User: The target is a DUF2277 domain-containing protein from Nocardia.

Target sequence: MSSNITLLRGLEPAPTEQEIYAAALQYVRTVGGVSGLSSTTKAAVDKAVNAIAAATTQLLADLPDVRVAPATTEPPPPRDRAVAEAE

Starting nanobody, numbered sequentially: QVQLVESGGGLVQAGGSLRLSCAASGFTSSILRAGWYRQAPGKEREFVAAIRKEDDSTYYADSVKGRFTISRDNAKNTVYLQMNSLKPEDTAVYYCAVLALVDVEYGKFEWYWGQGTQVTVSS

Backbone model:
Amino acid sequence: MSSNITLLRGLEPAPTEQEIYAAALQYVRTVGGVSGLSSTTKAAVDKAVNAIAAATTQLLADLPDVRVAPATTEPPPPRDRAVAEAE
Amino acid sequence: QVQLVESGGGLVQAGGSLRLSCAASGFTSSILRAGWYRQAPGKEREFVAAIRKEDDSTYYADSVKGRFTISRDNAKNTVYLQMNSLKPEDTAVYYCAVLALVDVEYGKFEWYWGQGTQVTVSS
């Protein structure tokens, strides 16, 4: 399936700069198709990531507050628990 | 190998207390936040409490606020849930979850989940 960028809006406590930066970096590397970093590629990636992280920070500040648990669709159901109980 | 191991569940009478532990091992990267979730039979998994590593700030679901306390011990890489004034409605399998930054250079982070520990509150 996809290499998901984690939903940040609604995290409680609020998203950190590190989390926002990581999400921006993942986006830039995915969209740019950058699997490795040369000195030239790194400069372009860093510039884009910083711009996108700043925009994302502003986006989260401008959006209305909602409270959303971390994605409840992950992970798969815990089947090992049922087996352990049967023993 | 990344592992989360919950412990401390059991059977307790209403009004009683339990303390859940979640020991995290095999993490070579930063754990950014940790939390507890629960799932009762026939219901969807729901949020209980979370703690953020950066500053230890906490957040609780309204249904447990004032009764449950999340905490962590960084030296032991362990997260706790102190559950007081337990009610039959608290009966569920409790899961520990962490959000970890697994690839700093790619900016990838993932959620990891424990196997769960049963908490049963009898009236």

Advisor: Every structure and effect on binding described here comes from computation, not from experiment.

User: In the first round, what do the nanobody replacements E54->Q in CDR2 and L101->T in CDR3 do?

Advisor: The pair ties with the start in silico and is dropped. Neither design has a reliable pose, so contacts offer no explanation.

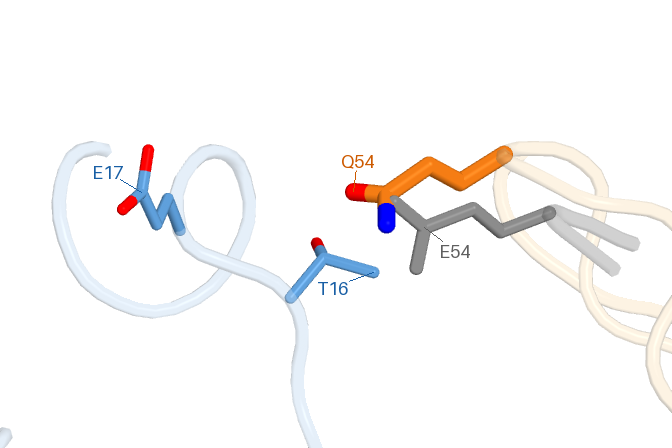
E54->Q near target T16 and E17, with the old side chain gray, the new one orange and target residues blue. Only one of the repeated predictions is pictured each time, with dashes for its possible hydrogen bonds; the text goes by what most predictions agree on, which may be fewer bonds.

User: What about R33->M in CDR1?

Advisor: It underperforms the start in silico and is discarded. A positive charge is gone, but with both poses uncertain, no particular contact can be blamed.

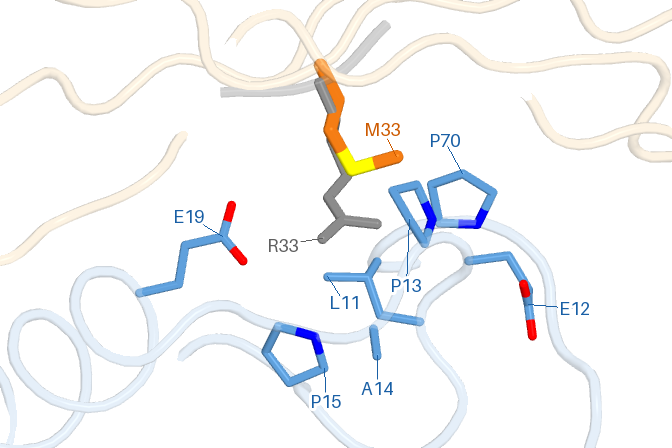
R33->M near target L11 to P15 and E19.

User: And E105->D in CDR3?

Advisor: The computed result is about the same, so E105 stays. The side chain shortens while keeping its charge, and the pose remains unresolved.

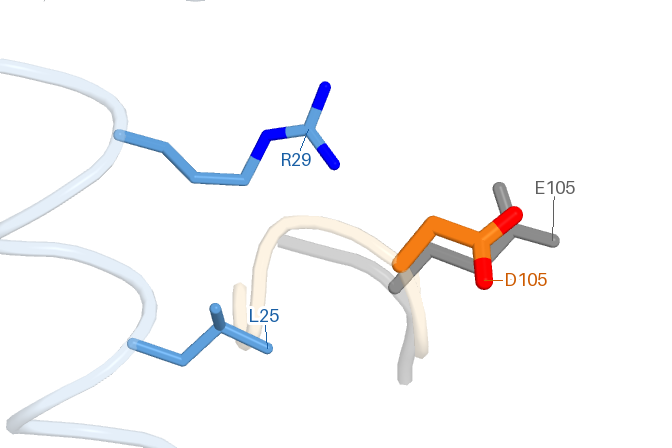
E105->D near target L25 and R29.

User: How do R52->I in CDR2 and V104->P in CDR3 fare together?

Advisor: They outperform the start in silico, giving the best design so far. A credible pose emerges, with I52 against the target's loop residues P13 and T16, and P104 grazing L25 on its helix. Isoleucine plausibly suits the nonpolar proline ring, while P104 may stiffen CDR3, but their contributions cannot be separated.

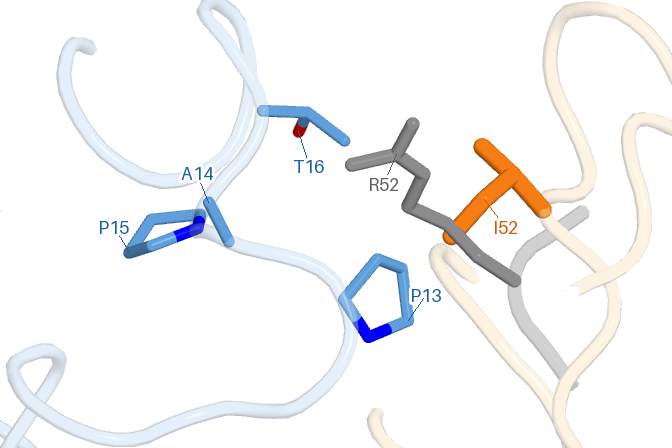
R52->I near target P13 to T16.

User: What does Y106->G in CDR3 do?

Advisor: In silico it outperforms the best design so far and is carried forward. The tyrosine rests on target R29, hydrogen-bonds to the backbone of S35 and pairs backbone to backbone with Q26. Glycine only brushes L25, Q26 and R29, in a shifted pose. Since contacts are lost, the gain may come from reduced bulk or a freer backbone.

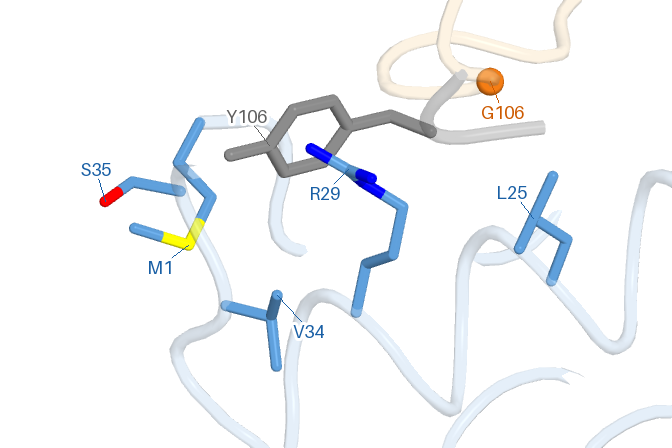
Y106->G near target L25, R29 and S35.

User: And G106->L at the same position?

Advisor: Leucine underperforms glycine in silico, so G106 remains. The pose moves, restoring the backbone hydrogen bond to target Q26 and the packing against R29. Both tyrosine and leucine make these contacts yet trail glycine, suggesting that a bulky residue here hinders the overall fit.

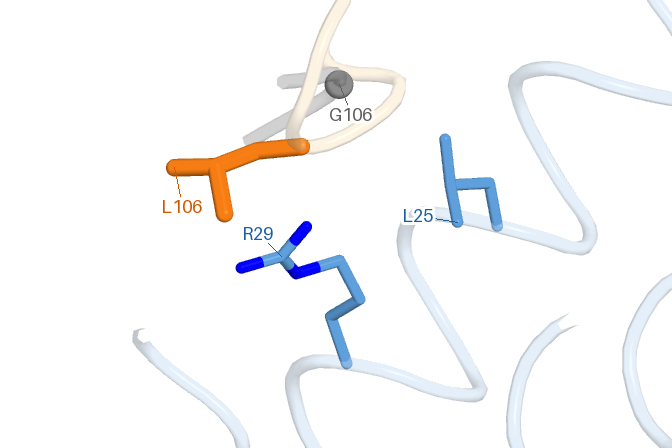
G106->L near target L25 and R29.

User: What happens with Y59->R in CDR2?

Advisor: This round is a computed draw, and Y59 stays. Like tyrosine, arginine lies against target P13. It adds packing and a salt bridge with E12, but approaches the similarly charged R67. As the pose shifts, nanobody R45 gains target P76, while nanobody R33 and W111 lose their packing on P13 and L11, respectively. Gains and losses may cancel.

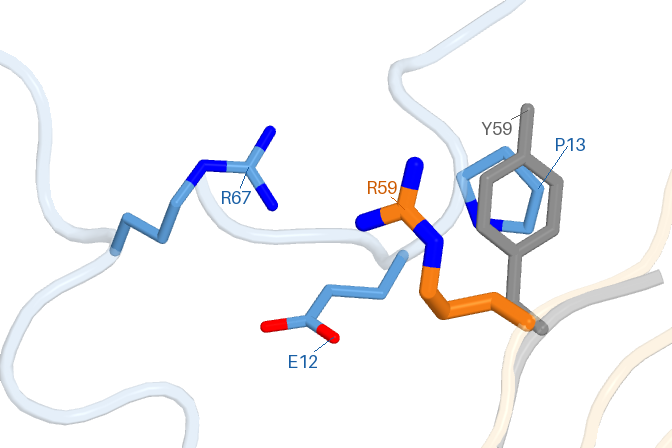
Y59->R near target E12, P13 and R67, with the old binder overlaid on the new pose.

User: What about L32->H with R33->K, both in CDR1?

Advisor: The combination underperforms the best design so far in silico and is set aside. Histidine keeps leucine's contacts with target Q18 and E19 and adds a hydrogen bond to T16. Lysine retains arginine's P13 contact and E19 salt bridge, but loses L11 and the hydrogen bonds to the backbone of E12, P13 and A14.

Arginine's branched tip can donate more hydrogen bonds, which may matter here. However, neither replacement is isolated, and the pose shifts, trading other contacts too.

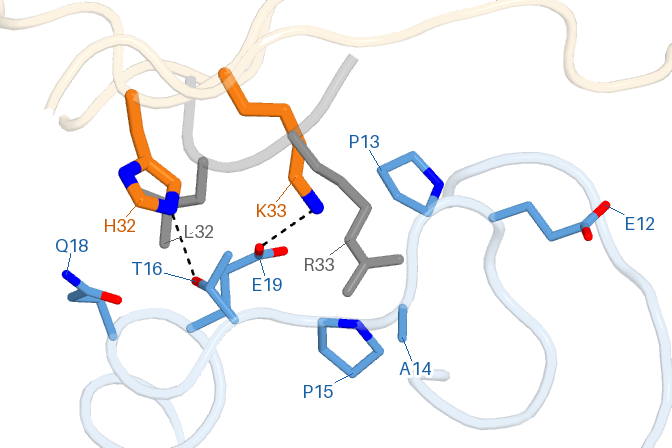
L32->H and R33->K near target E12 to T16, Q18 and E19.

User: And R33->T with L99->R in CDR3?

Advisor: This pair matches the best design so far in silico and is not adopted. T33 keeps only the contact with target P13. In a shifted pose, position 99 goes from simply touching E19 to forming a salt bridge with it, packing against L11 and P13, and hydrogen-bonding to the backbone of P13 and A14. The new arginine appears to take over the old one's job.

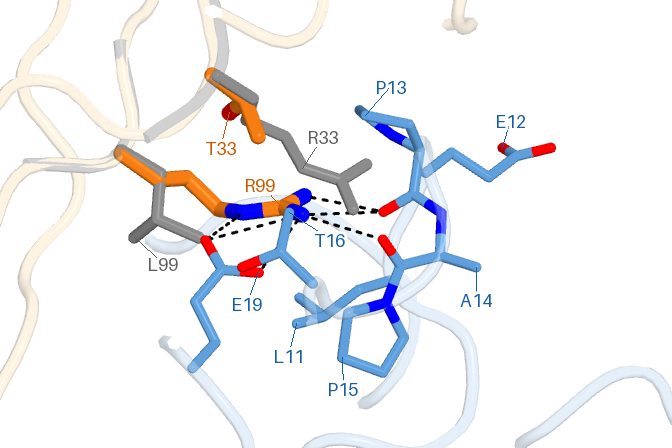
R33->T and L99->R near target L11 to T16 and E19, with the old binder overlaid on the new pose.

User: What does E54->R do?

Advisor: It makes little difference in silico, so E54 stays. Glutamate leans on target Q18, whereas arginine hardly reaches it. The tolerated reversal suggests that charge matters little here.

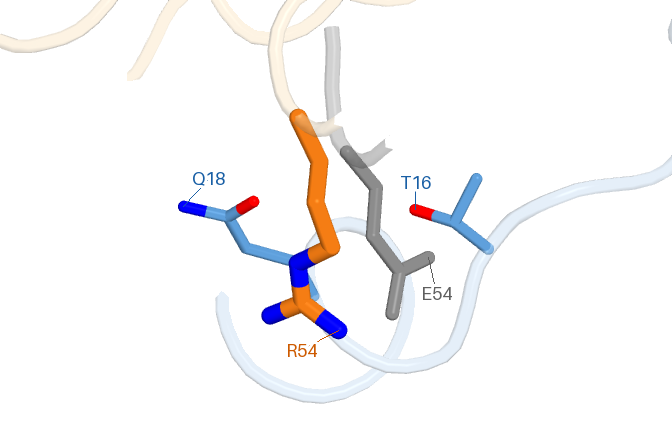
E54->R near target T16 and Q18.

User: How does A50->D in CDR2 fare?

Advisor: It underperforms by a wide margin in silico and is rejected. Alanine sits just within reach of target E12 and P13, while the variant has no reliable pose. Aspartate probably crowds this spot and brings a negative charge too near E12.

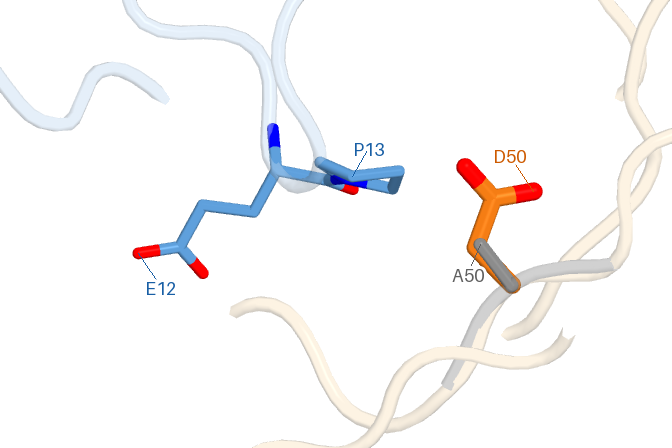
A50->D near target E12 and P13, with the variant overlaid on the earlier pose.

User: And E54->F?

Advisor: In silico, phenylalanine heavily underperforms the best design so far and is dropped. Glutamate's contact with target Q18 gives way to an uncertain pose. Since glutamate and arginine both serve, this position may prefer a flexible polar side chain to a rigid hydrophobic ring.

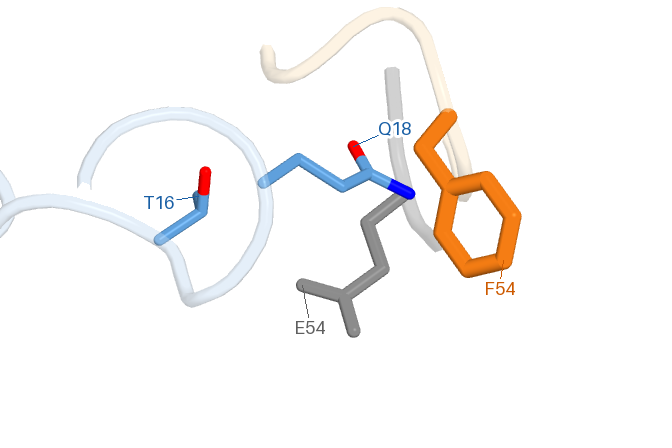
E54->F near target T16 and Q18.

User: What about L101->E?

Advisor: Glutamate underperforms sharply in silico, so L101 stays. Leucine rests against A22 on the target's helix, and the variant cannot be placed with confidence. A charge is probably unwelcome beside that methyl group. The earlier neutral threonine says little, as it came with another replacement and without a reliable pose.

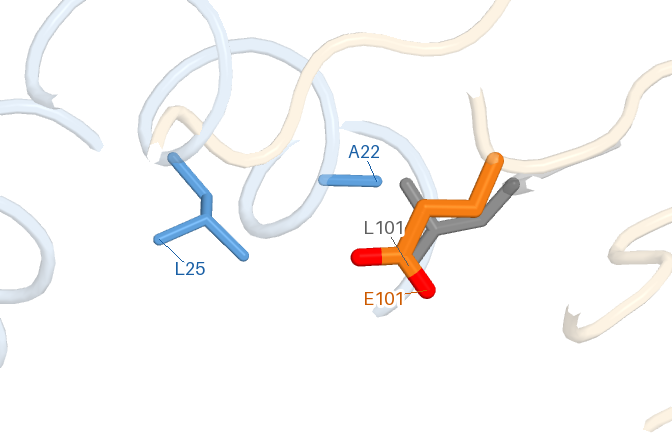
L101->E near target A22 and L25, with the variant overlaid on the earlier pose.

User: What does F109->L in CDR3 do?

Advisor: It far outperforms the best design so far in silico and takes its place. Leucine keeps the backbone hydrogen bond to target T6 and the packing against E19 and A22, while shedding phenylalanine's packing against T6 and A23. A smaller hydrophobic side chain may sit more easily against the helix, though the contacts alone do not explain so large a gain.

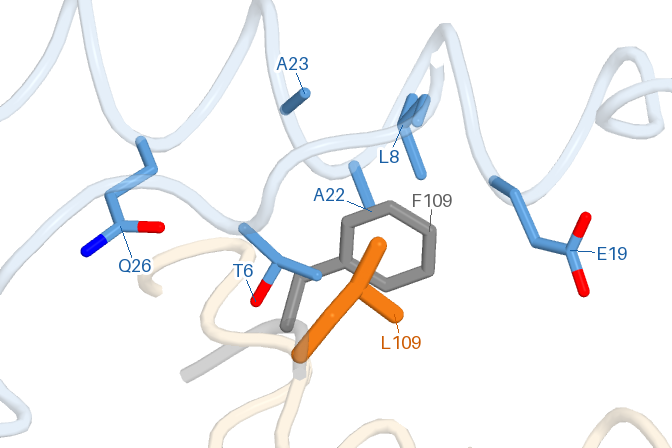
F109->L near target T6, E19, A22 and A23.

User: And R33->W?

Advisor: Tryptophan underperforms severely in silico, and R33 is retained. Arginine touches target L11 and P13, hydrogen-bonds to the backbone of P13 and A14, and forms a salt bridge with E19. Tryptophan yields no dependable pose, probably because its bulky, neutral ring cannot reproduce that network.

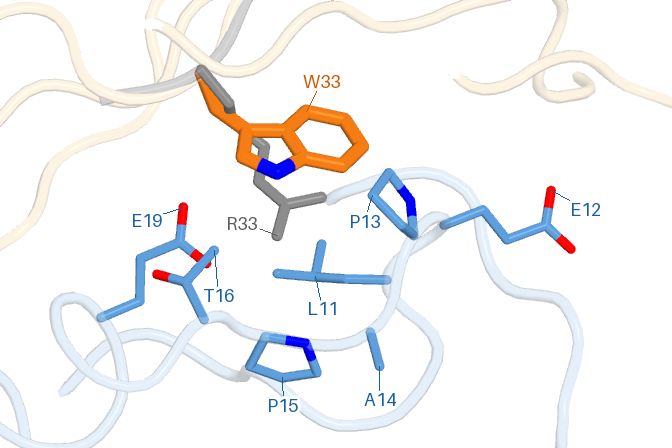
R33->W near target L11 to T16 and E19, with the variant overlaid on the earlier pose.

User: What about E105->P with G107->H, both in CDR3?

Advisor: Together they underperform the best design so far in silico and are not kept. P105 has no lasting target contact, losing E105's backbone hydrogen bond to R29. H107 lies against R29, whereas glycine skims A22, A23, L25 and Q26.

Elsewhere, nanobody L101 gains packing on target A22, and L109 a backbone hydrogen bond to Q26. But nanobody L32 loses Q18, I52 loses T16, and G106 loses a backbone bond to Q26 that is present in the best design so far. Either replacement could be distorting the loop.

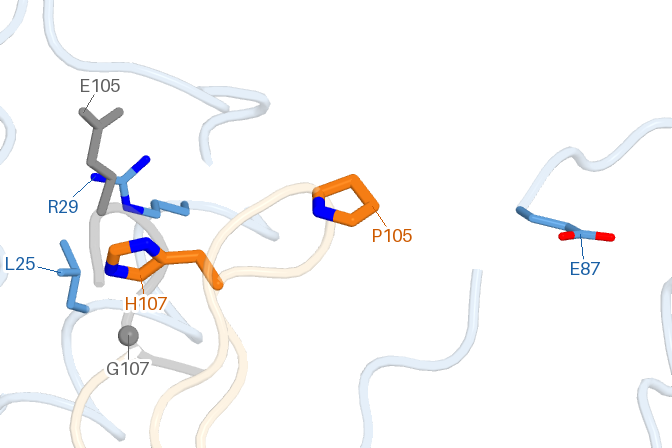
E105->P and G107->H near target L25 and R29, with the old binder overlaid on the new pose.

User: Which design is best overall?

Advisor: The one carrying R52->I, V104->P, Y106->G and F109->L. It far outperforms the start in silico, with moderate confidence in its predicted interface.

Final sequence: QVQLVESGGGLVQAGGSLRLSCAASGFTSSILRAGWYRQAPGKEREFVAAIIKEDDSTYYADSVKGRFTISRDNAKNTVYLQMNSLKPEDTAVYYCAVLALVDPEGGKLEWYWGQGTQVTVSS

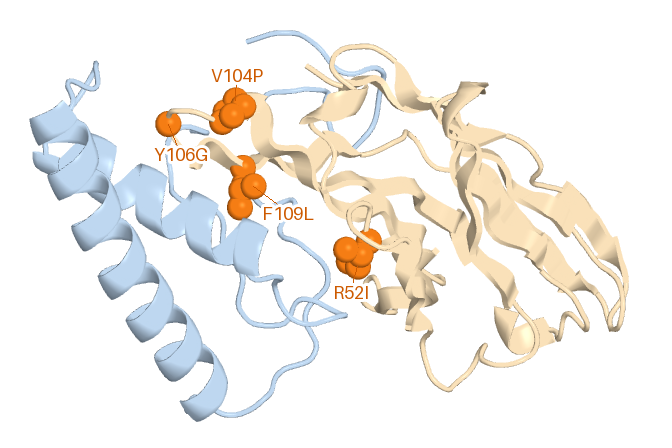
The whole final complex, with the target pale blue, the binder pale orange and side chains that differ from the start as orange spheres.

User: What does this target want from a binder?

Advisor: The predictions favor an arginine that bridges to target E19 and hydrogen-bonds to the backbone of P13 and A14, supplied by nanobody position 33 or apparently by 99. Around it, nanobody I52 and Y59 cover target P13, and small A50 leaves room.

Along the target's helix, they favor leucine at nanobody 109 against E19 and A22, an uncharged residue at 101, and glycine at 106, with the backbones of 105 and 106 bonding to target R29 and Q26. Nanobody Y37, R45, W111 and W113 also contact the target's A69 to T72 loop, though no round tests them.

The predictions disfavor acidic residues at nanobody 50 and 101, a hydrophobic ring at 54, bulk at 106, phenylalanine at 109, and removing R33 without another arginine to take its role.